User: What surface of the Pseudonocardia putative monooxygenase ydhR does this nanobody cover?

Target: MAAMQTFVITFRLHDMTDDGYRALRDELAPAFAELPGLLATVWLADAATGTFGGVHLFTDTGAADAFAESRLFRTVVLCPHLADLRVQRFTVDETTTRRTQPGIRIVPTGAITLWPTAGTRSG

Starting nanobody: QVQLQESGGGLVQAGGSLRLSCAASGSIFRINFMGWYRQAPGKQRELLASIFGKREIEYADSVKDRFTISRDNAKNTVYLQINSLKPEDTAVYYCNSGFQTGSHNMDLYWGQGTQVTVSS

Structure prediction before any mutation:
Amino acid sequence: MAAMQTFVITFRLHDMTDDGYRALRDELAPAFAELPGLLATVWLADAATGTFGGVHLFTDTGAADAFAESRLFRTVVLCPHLADLRVQRFTVDETTTRRTQPGIRIVPTGAITLWPTAGTRSG
Amino acid sequence: QVQLQESGGGLVQAGGSLRLSCAASGSIFRINFMGWYRQAPGKQRELLASIFGKREIEYADSVKDRFTISRDNAKNTVYLQINSLKPEDTAVYYCNSGFQTGSHNMDLYWGQGTQVTVSS
Repeated sequence: MAAMQTFVITFRLHDMTDDGYRALRDELAPAFAELPGLLATVWLADAATGTFGGVHLFTDTGAADAFAESRLFRTVVLCPHLADLRVQRFTVDETTTRRTQPGIRIVPTGAITLWPTAGTRSG
Repeated sequence: QVQLQESGGGLVQAGGSLRLSCAASGSIFRINFMGWYRQAPGKQRELLASIFGKREIEYADSVKDRFTISRDNAKNTVYLQINSLKPEDTAVYYCNSGFQTGSHNMDLYWGQGTQVTVSS
């Protein structure tokens, strides 16, 4: 089974208000939620530096590769309101992650839940 | 460290043409994509054309009959040919590119811009 993958995508805003960025997130969030193999997304903010972003967790390398070639990914990286955009991709250390997340359950399908609520999404 | 440098702007009469260049320098493993944008005074920056990989090219509807994006991988350079120029095309033109600097990471860089001024 191929290892879980995560993307850490960070950026600053250019010529965009706080309300504008909220509208952008509201537009993008459903598209991310529909990605095959997406397990979770954590959206990031640091008002002190004006840095924003997301951590996006995928079930395997195939799902991560498909995201990196998707129209959604292209929409993000081509957005004229995003500056200093960085994309980092990591293989998840599932053993250590499980040990540091009390209440996390790795289900038989190879997916993990990062929060203590319900199990994996059907997909 | 990767740097982008735009060139090819200038003053041109309506109906004229320019070829803009965006050249990348530094330790580059691979150019993943390039986009050309412009920003007119008092307006927001807009995407004009993009190229992903070798041949995945898209244009904004407003320019697709007049502008052509191309790349020269040997020179790490992407071009924007801008034809049939109109005064409304007056703007600062920017490139933005994603560079793979290792097997799994990509950083995006903006150029400083090149001015295009189209006189009537």

Reply: It covers a target helix bearing R74, V77 and L78, the loop around P80, and the strand from R86 to R89. Numbering is sequential along each chain, not by an antibody scheme. All structures and outcomes here are predicted rather than measured.

User: What's the likely effect of the nanobody mutations K54D and E56D?

Reply: Likely a gain in binding, making this the running best. In CDR2, the shorter D56 keeps the salt bridge to target R74, while position 54 has no steady contact either way. Extra negative charge may suit this arginine-bearing helix, but neither mutation is tested alone.

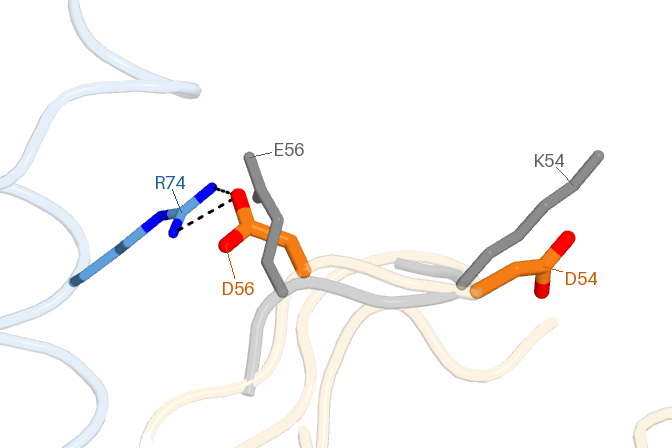
E56D and K54D with target R74; old side chains are gray, new ones orange and target residues blue. Each close-up shows one of several predicted models, with close polar atoms joined by dashes; the discussion ignores those that don't recur across predictions.

User: Tell me plainly whether F52W with N105E helps or harms binding.

Reply: It harms predicted binding. In CDR2, W52 adds target F73 to its packing against R74, V77 and L78. In CDR3, E105 trades contact with target Q88 for a salt bridge to R86. Binder W110 loses target P80, but these changes don't clearly explain the decline.

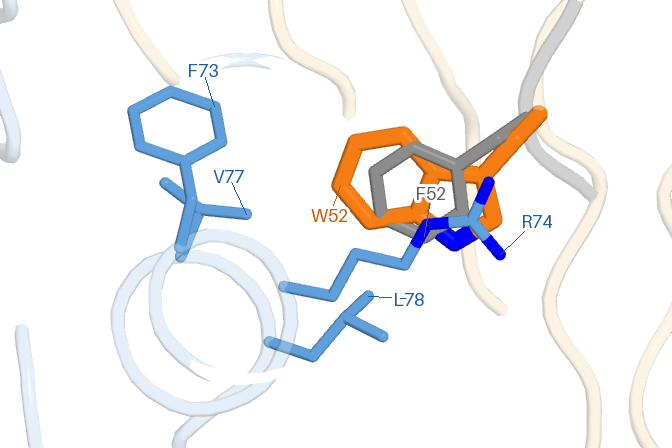
F52W with target F73, R74, V77 and L78.

User: Assume F33Y and L108R are introduced. Is binding predicted to drop?

Reply: Yes, it's predicted to drop sharply. CDR1's Y33 keeps its packing and adds a hydrogen bond to target V77's backbone. CDR3's R108 replaces packing against V77 with hydrogen bonds to the target backbone at V77, C79 and L82. Burying polar groups may cost more than those bonds repay.

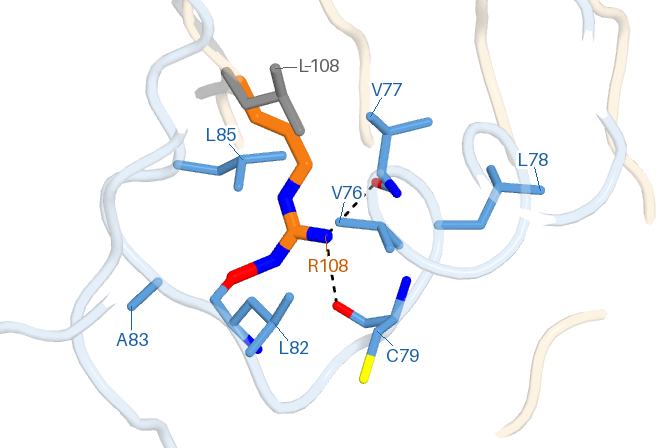
L108R with target V77, C79, L82 and L85.

User: Would the F52Q, E58M, N105E variant outcompete the running best?

Reply: No, it's expected to lose by a wide margin, and no reliable bound arrangement emerges. Binder E58 only grazes the target beforehand, and N105 touches target Q88. Removing F52's ring from the target helix is a plausible cause, though not an isolated one.

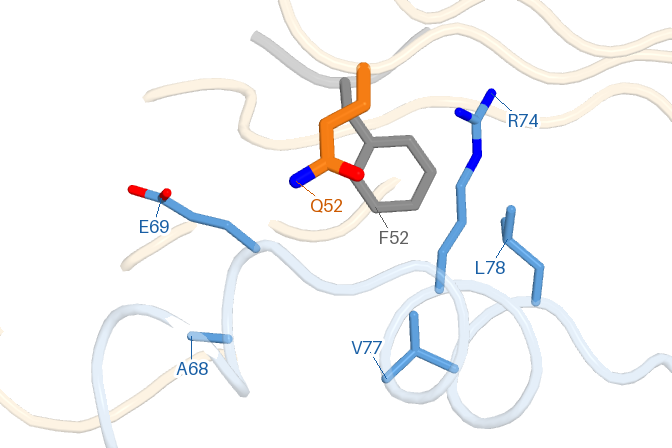
F52Q with target R74, V77 and L78.

User: Explain whether the S50V, D56Y, H104W variant gains or loses affinity.

Reply: It loses much of its predicted affinity and cannot be placed with confidence. All three side chains grow: at 50 against target L78, at 56 where the charge pairing with target R74 disappears, and at 104 beside the target strand. Crowding or the missing charge could be responsible.

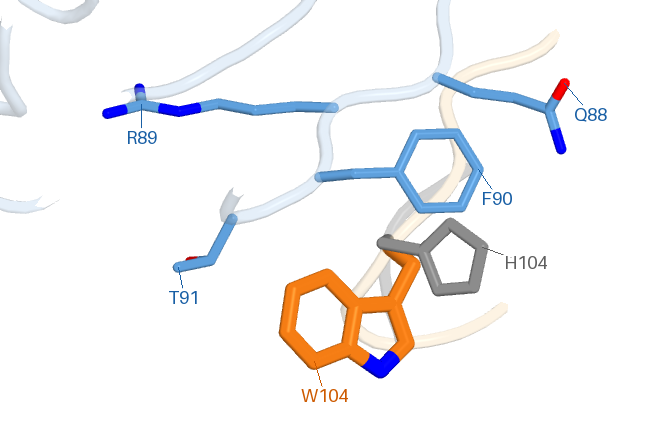
H104W with target Q88, R89, F90 and T91.

User: What's the likely effect of N105Y with M106L?

Reply: Likely a loss in binding. Y105 still rests against target Q88, and L106 keeps methionine's contacts with target F73 and V87, so the contacts offer no explanation.

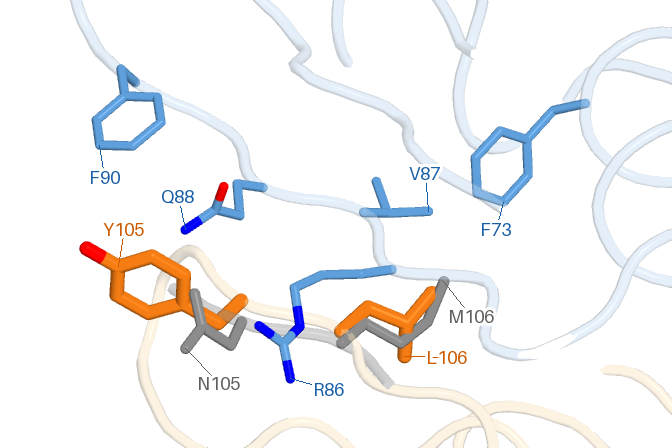
M106L and N105Y with target F73, V87 and Q88.

User: Does S50G help or harm?

Reply: It harms modelled binding. This CDR2 serine sits against target L78, and glycine gives up that contact. Lost packing or a looser backbone may outweigh gains elsewhere, including a salt bridge from binder E58 to target R74.

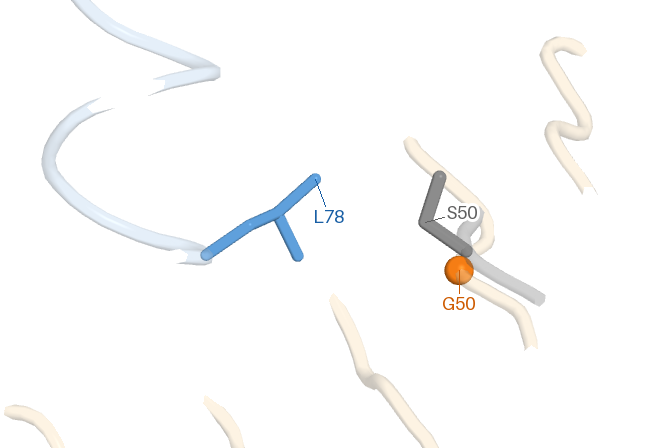
S50G with target L78.

User: Assume M106L is introduced alone. Does predicted binding drop?

Reply: No, it's predicted to stay level, and the running best keeps methionine. Leucine, similarly hydrophobic, preserves the packing against target F73 and V87 and the backbone hydrogen bond to V87. This suggests the earlier pair suffers from N105Y, alone or in combination.

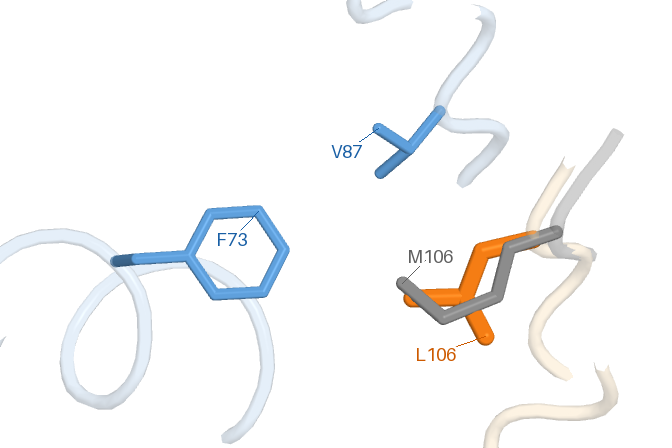
M106L with target F73 and V87.

User: Would the F52Q, H104I, L108D variant outcompete the running best?

Reply: No, it's predicted to fall far behind, with no dependable complex to inspect. Binder H104 has little contact to lose, but F52 and L108 both lie against target V77. Making them polar plausibly undermines that hydrophobic patch.

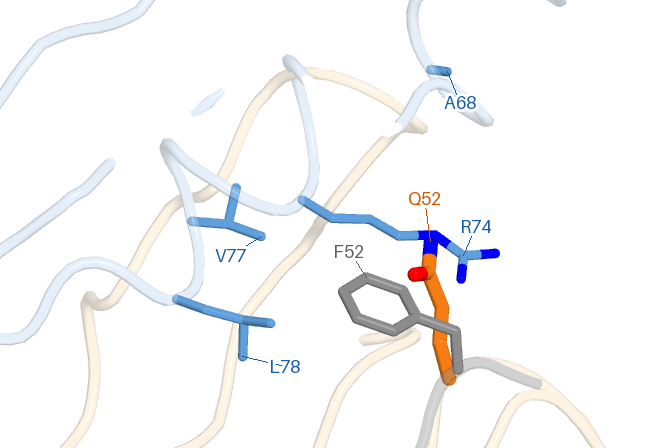
F52Q, overlaid on the earlier design's pose, with target R74, V77 and L78.

User: Does F52T with D107G gain or lose affinity?

Reply: It loses heavily in computed affinity, and its placement is uncertain. The mutations remove both the ring covering the target helix and the CDR3 charge paired with target R86. Either could matter.

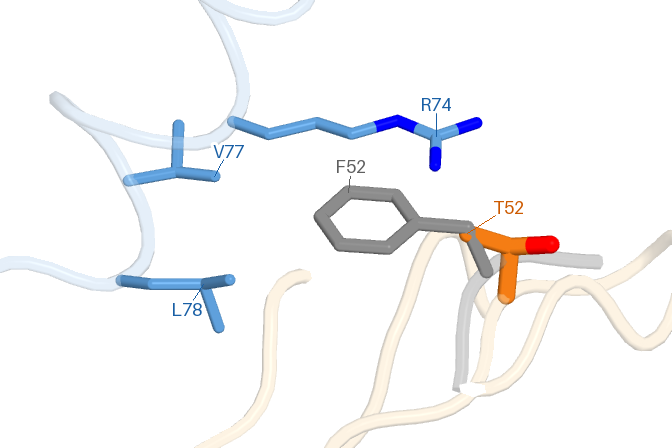
F52T, overlaid on the earlier design's pose, with target R74, V77 and L78.

User: What's the likely effect of M34Y with D107R?

Reply: Likely a gain in binding, and both join the running best. The contacts don't explain it. CDR1's position 34 has no steady target contact before or after, while R107 replaces the salt bridge to target R86 with packing against it, despite their like charges. Binder M106 also loses target F73, and binder L108 loses target V77.

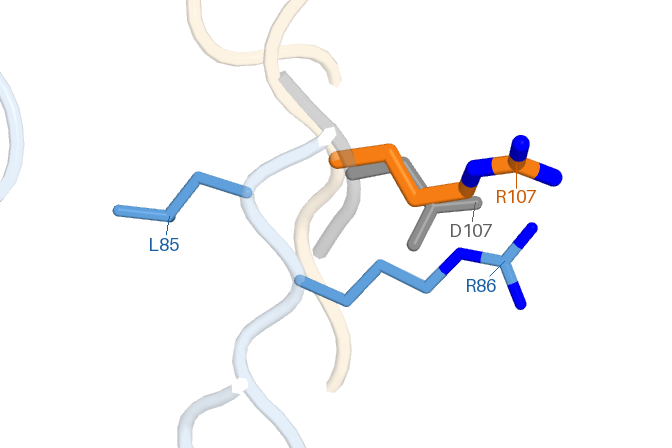
D107R with target L85 and R86.

User: Tell me plainly whether F52W, F99I and N105D together help or harm.

Reply: They help predicted binding, and all are carried forward. W52 keeps the packing against target R74, V77 and L78, and CDR3's position 99 makes no steady contact either way. D105 leaves target Q88 for a salt bridge to R86. Unlike in the similar F52W, N105E variant, binder D107 is now gone, so an acid at 105 may be more useful, though no mutation can be credited alone.

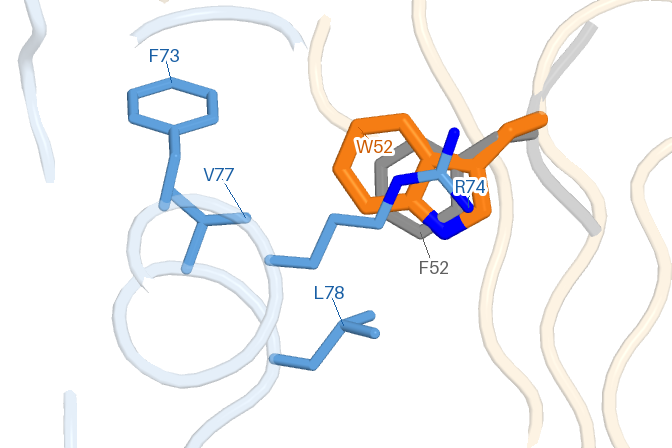
F52W with target F73, R74, V77 and L78.

User: Suppose H104N is introduced. Is binding predicted to drop?

Reply: No, it's predicted to hold steady, so H104 stays. Asparagine swaps packing against target R89 for another hydrogen bond to its backbone. The backbone-to-backbone bond survives, which may explain the tolerance.

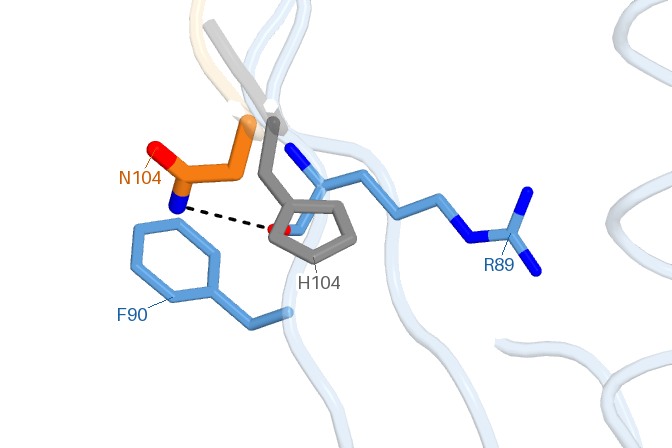
H104N with target R89 and F90.

User: Would the E58K variant outcompete the running best?

Reply: Plausibly not; they look evenly matched in the predictions, and E58 stays. Lysine loses this CDR2 position's salt bridge to target R71 and finds no steady partner, suggesting that the bridge is dispensable.

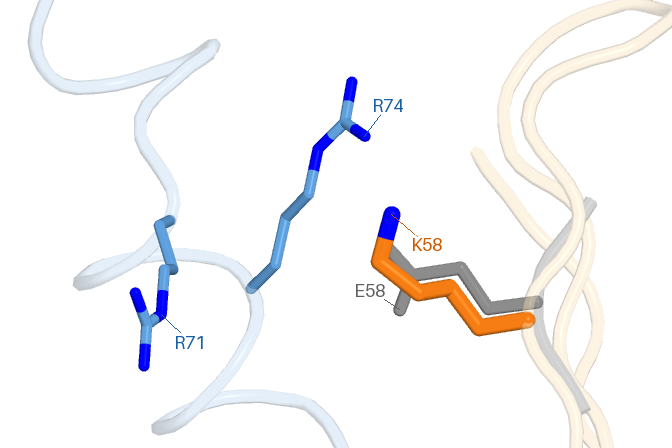
E58K with target R71 and R74.

User: Explain whether L108V gains or loses affinity.

Reply: It gains predicted affinity and becomes the running best. Valine keeps the packing and backbone hydrogen bond with target L85, while binder M106 now reaches target V77 and binder W110 regains target P80. A smaller, strand-favoring side chain may let its neighbors settle closer.

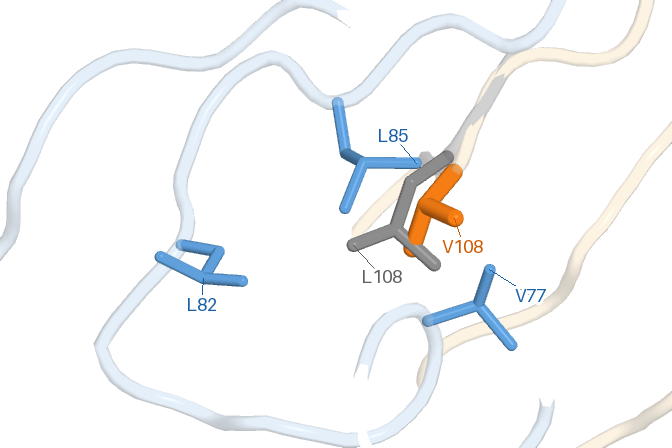
L108V with target V77, L82 and L85.

User: What's the likely effect of H104N with M106L?

Reply: Likely no real change in binding, so neither is kept. N104 again trades packing for a hydrogen bond at target R89, and L106 touches target F73 instead of V77 while still contacting V87. Both retain their backbone pairing with the strand.

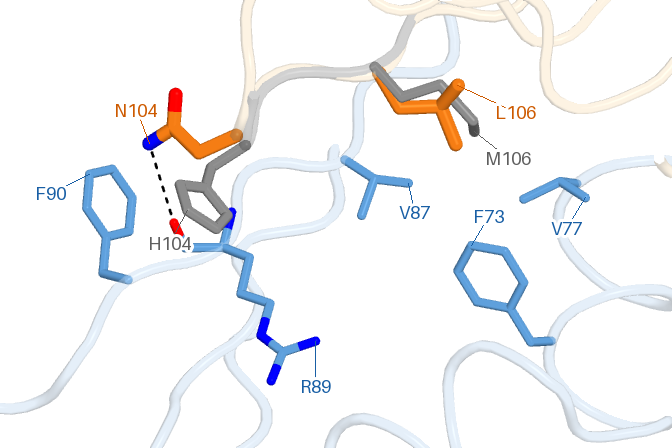
M106L and H104N with target F73, V77, V87 and R89.

User: Which design is best overall?

Reply: The one carrying M34Y, F52W, K54D, E56D, F99I, N105D, D107R and L108V. It is predicted to bind far better than the start, with a confidently modelled interface.

Final nanobody: QVQLQESGGGLVQAGGSLRLSCAASGSIFRINFYGWYRQAPGKQRELLASIWGDRDIEYADSVKDRFTISRDNAKNTVYLQINSLKPEDTAVYYCNSGIQTGSHDMRVYWGQGTQVTVSS

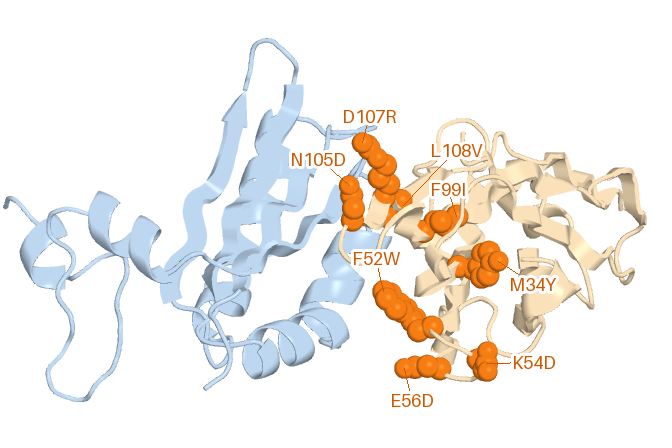
The final complex, with the target pale blue, the binder pale orange and side chains that differ from the start as orange spheres.

User: What does this target want from a binder?

Reply: The predictions favor hydrophobic cover over target V77 and L78, supplied by binder F33, L47 and an aromatic ring at 52, with serine preferred to glycine at 50. Framework Y37, R45 and W110 meet target P80, though no variant tests them.

They also favor CDR3 backbone pairing from binder 104, 106 and 108 to target R89, V87 and L85. Histidine or asparagine serves at 104, methionine or leucine at 106, and valine beats leucine at 108. Acids at binder 56 and 105 pair with target R74 and R86, the latter alongside binder R107, while the acid at 58 appears optional.

Avoid small or polar replacements at 52, charges at 108, tyrosine at 105, and enlarging 50, 56 and 104 together, bearing in mind that these warnings all come from combined mutations.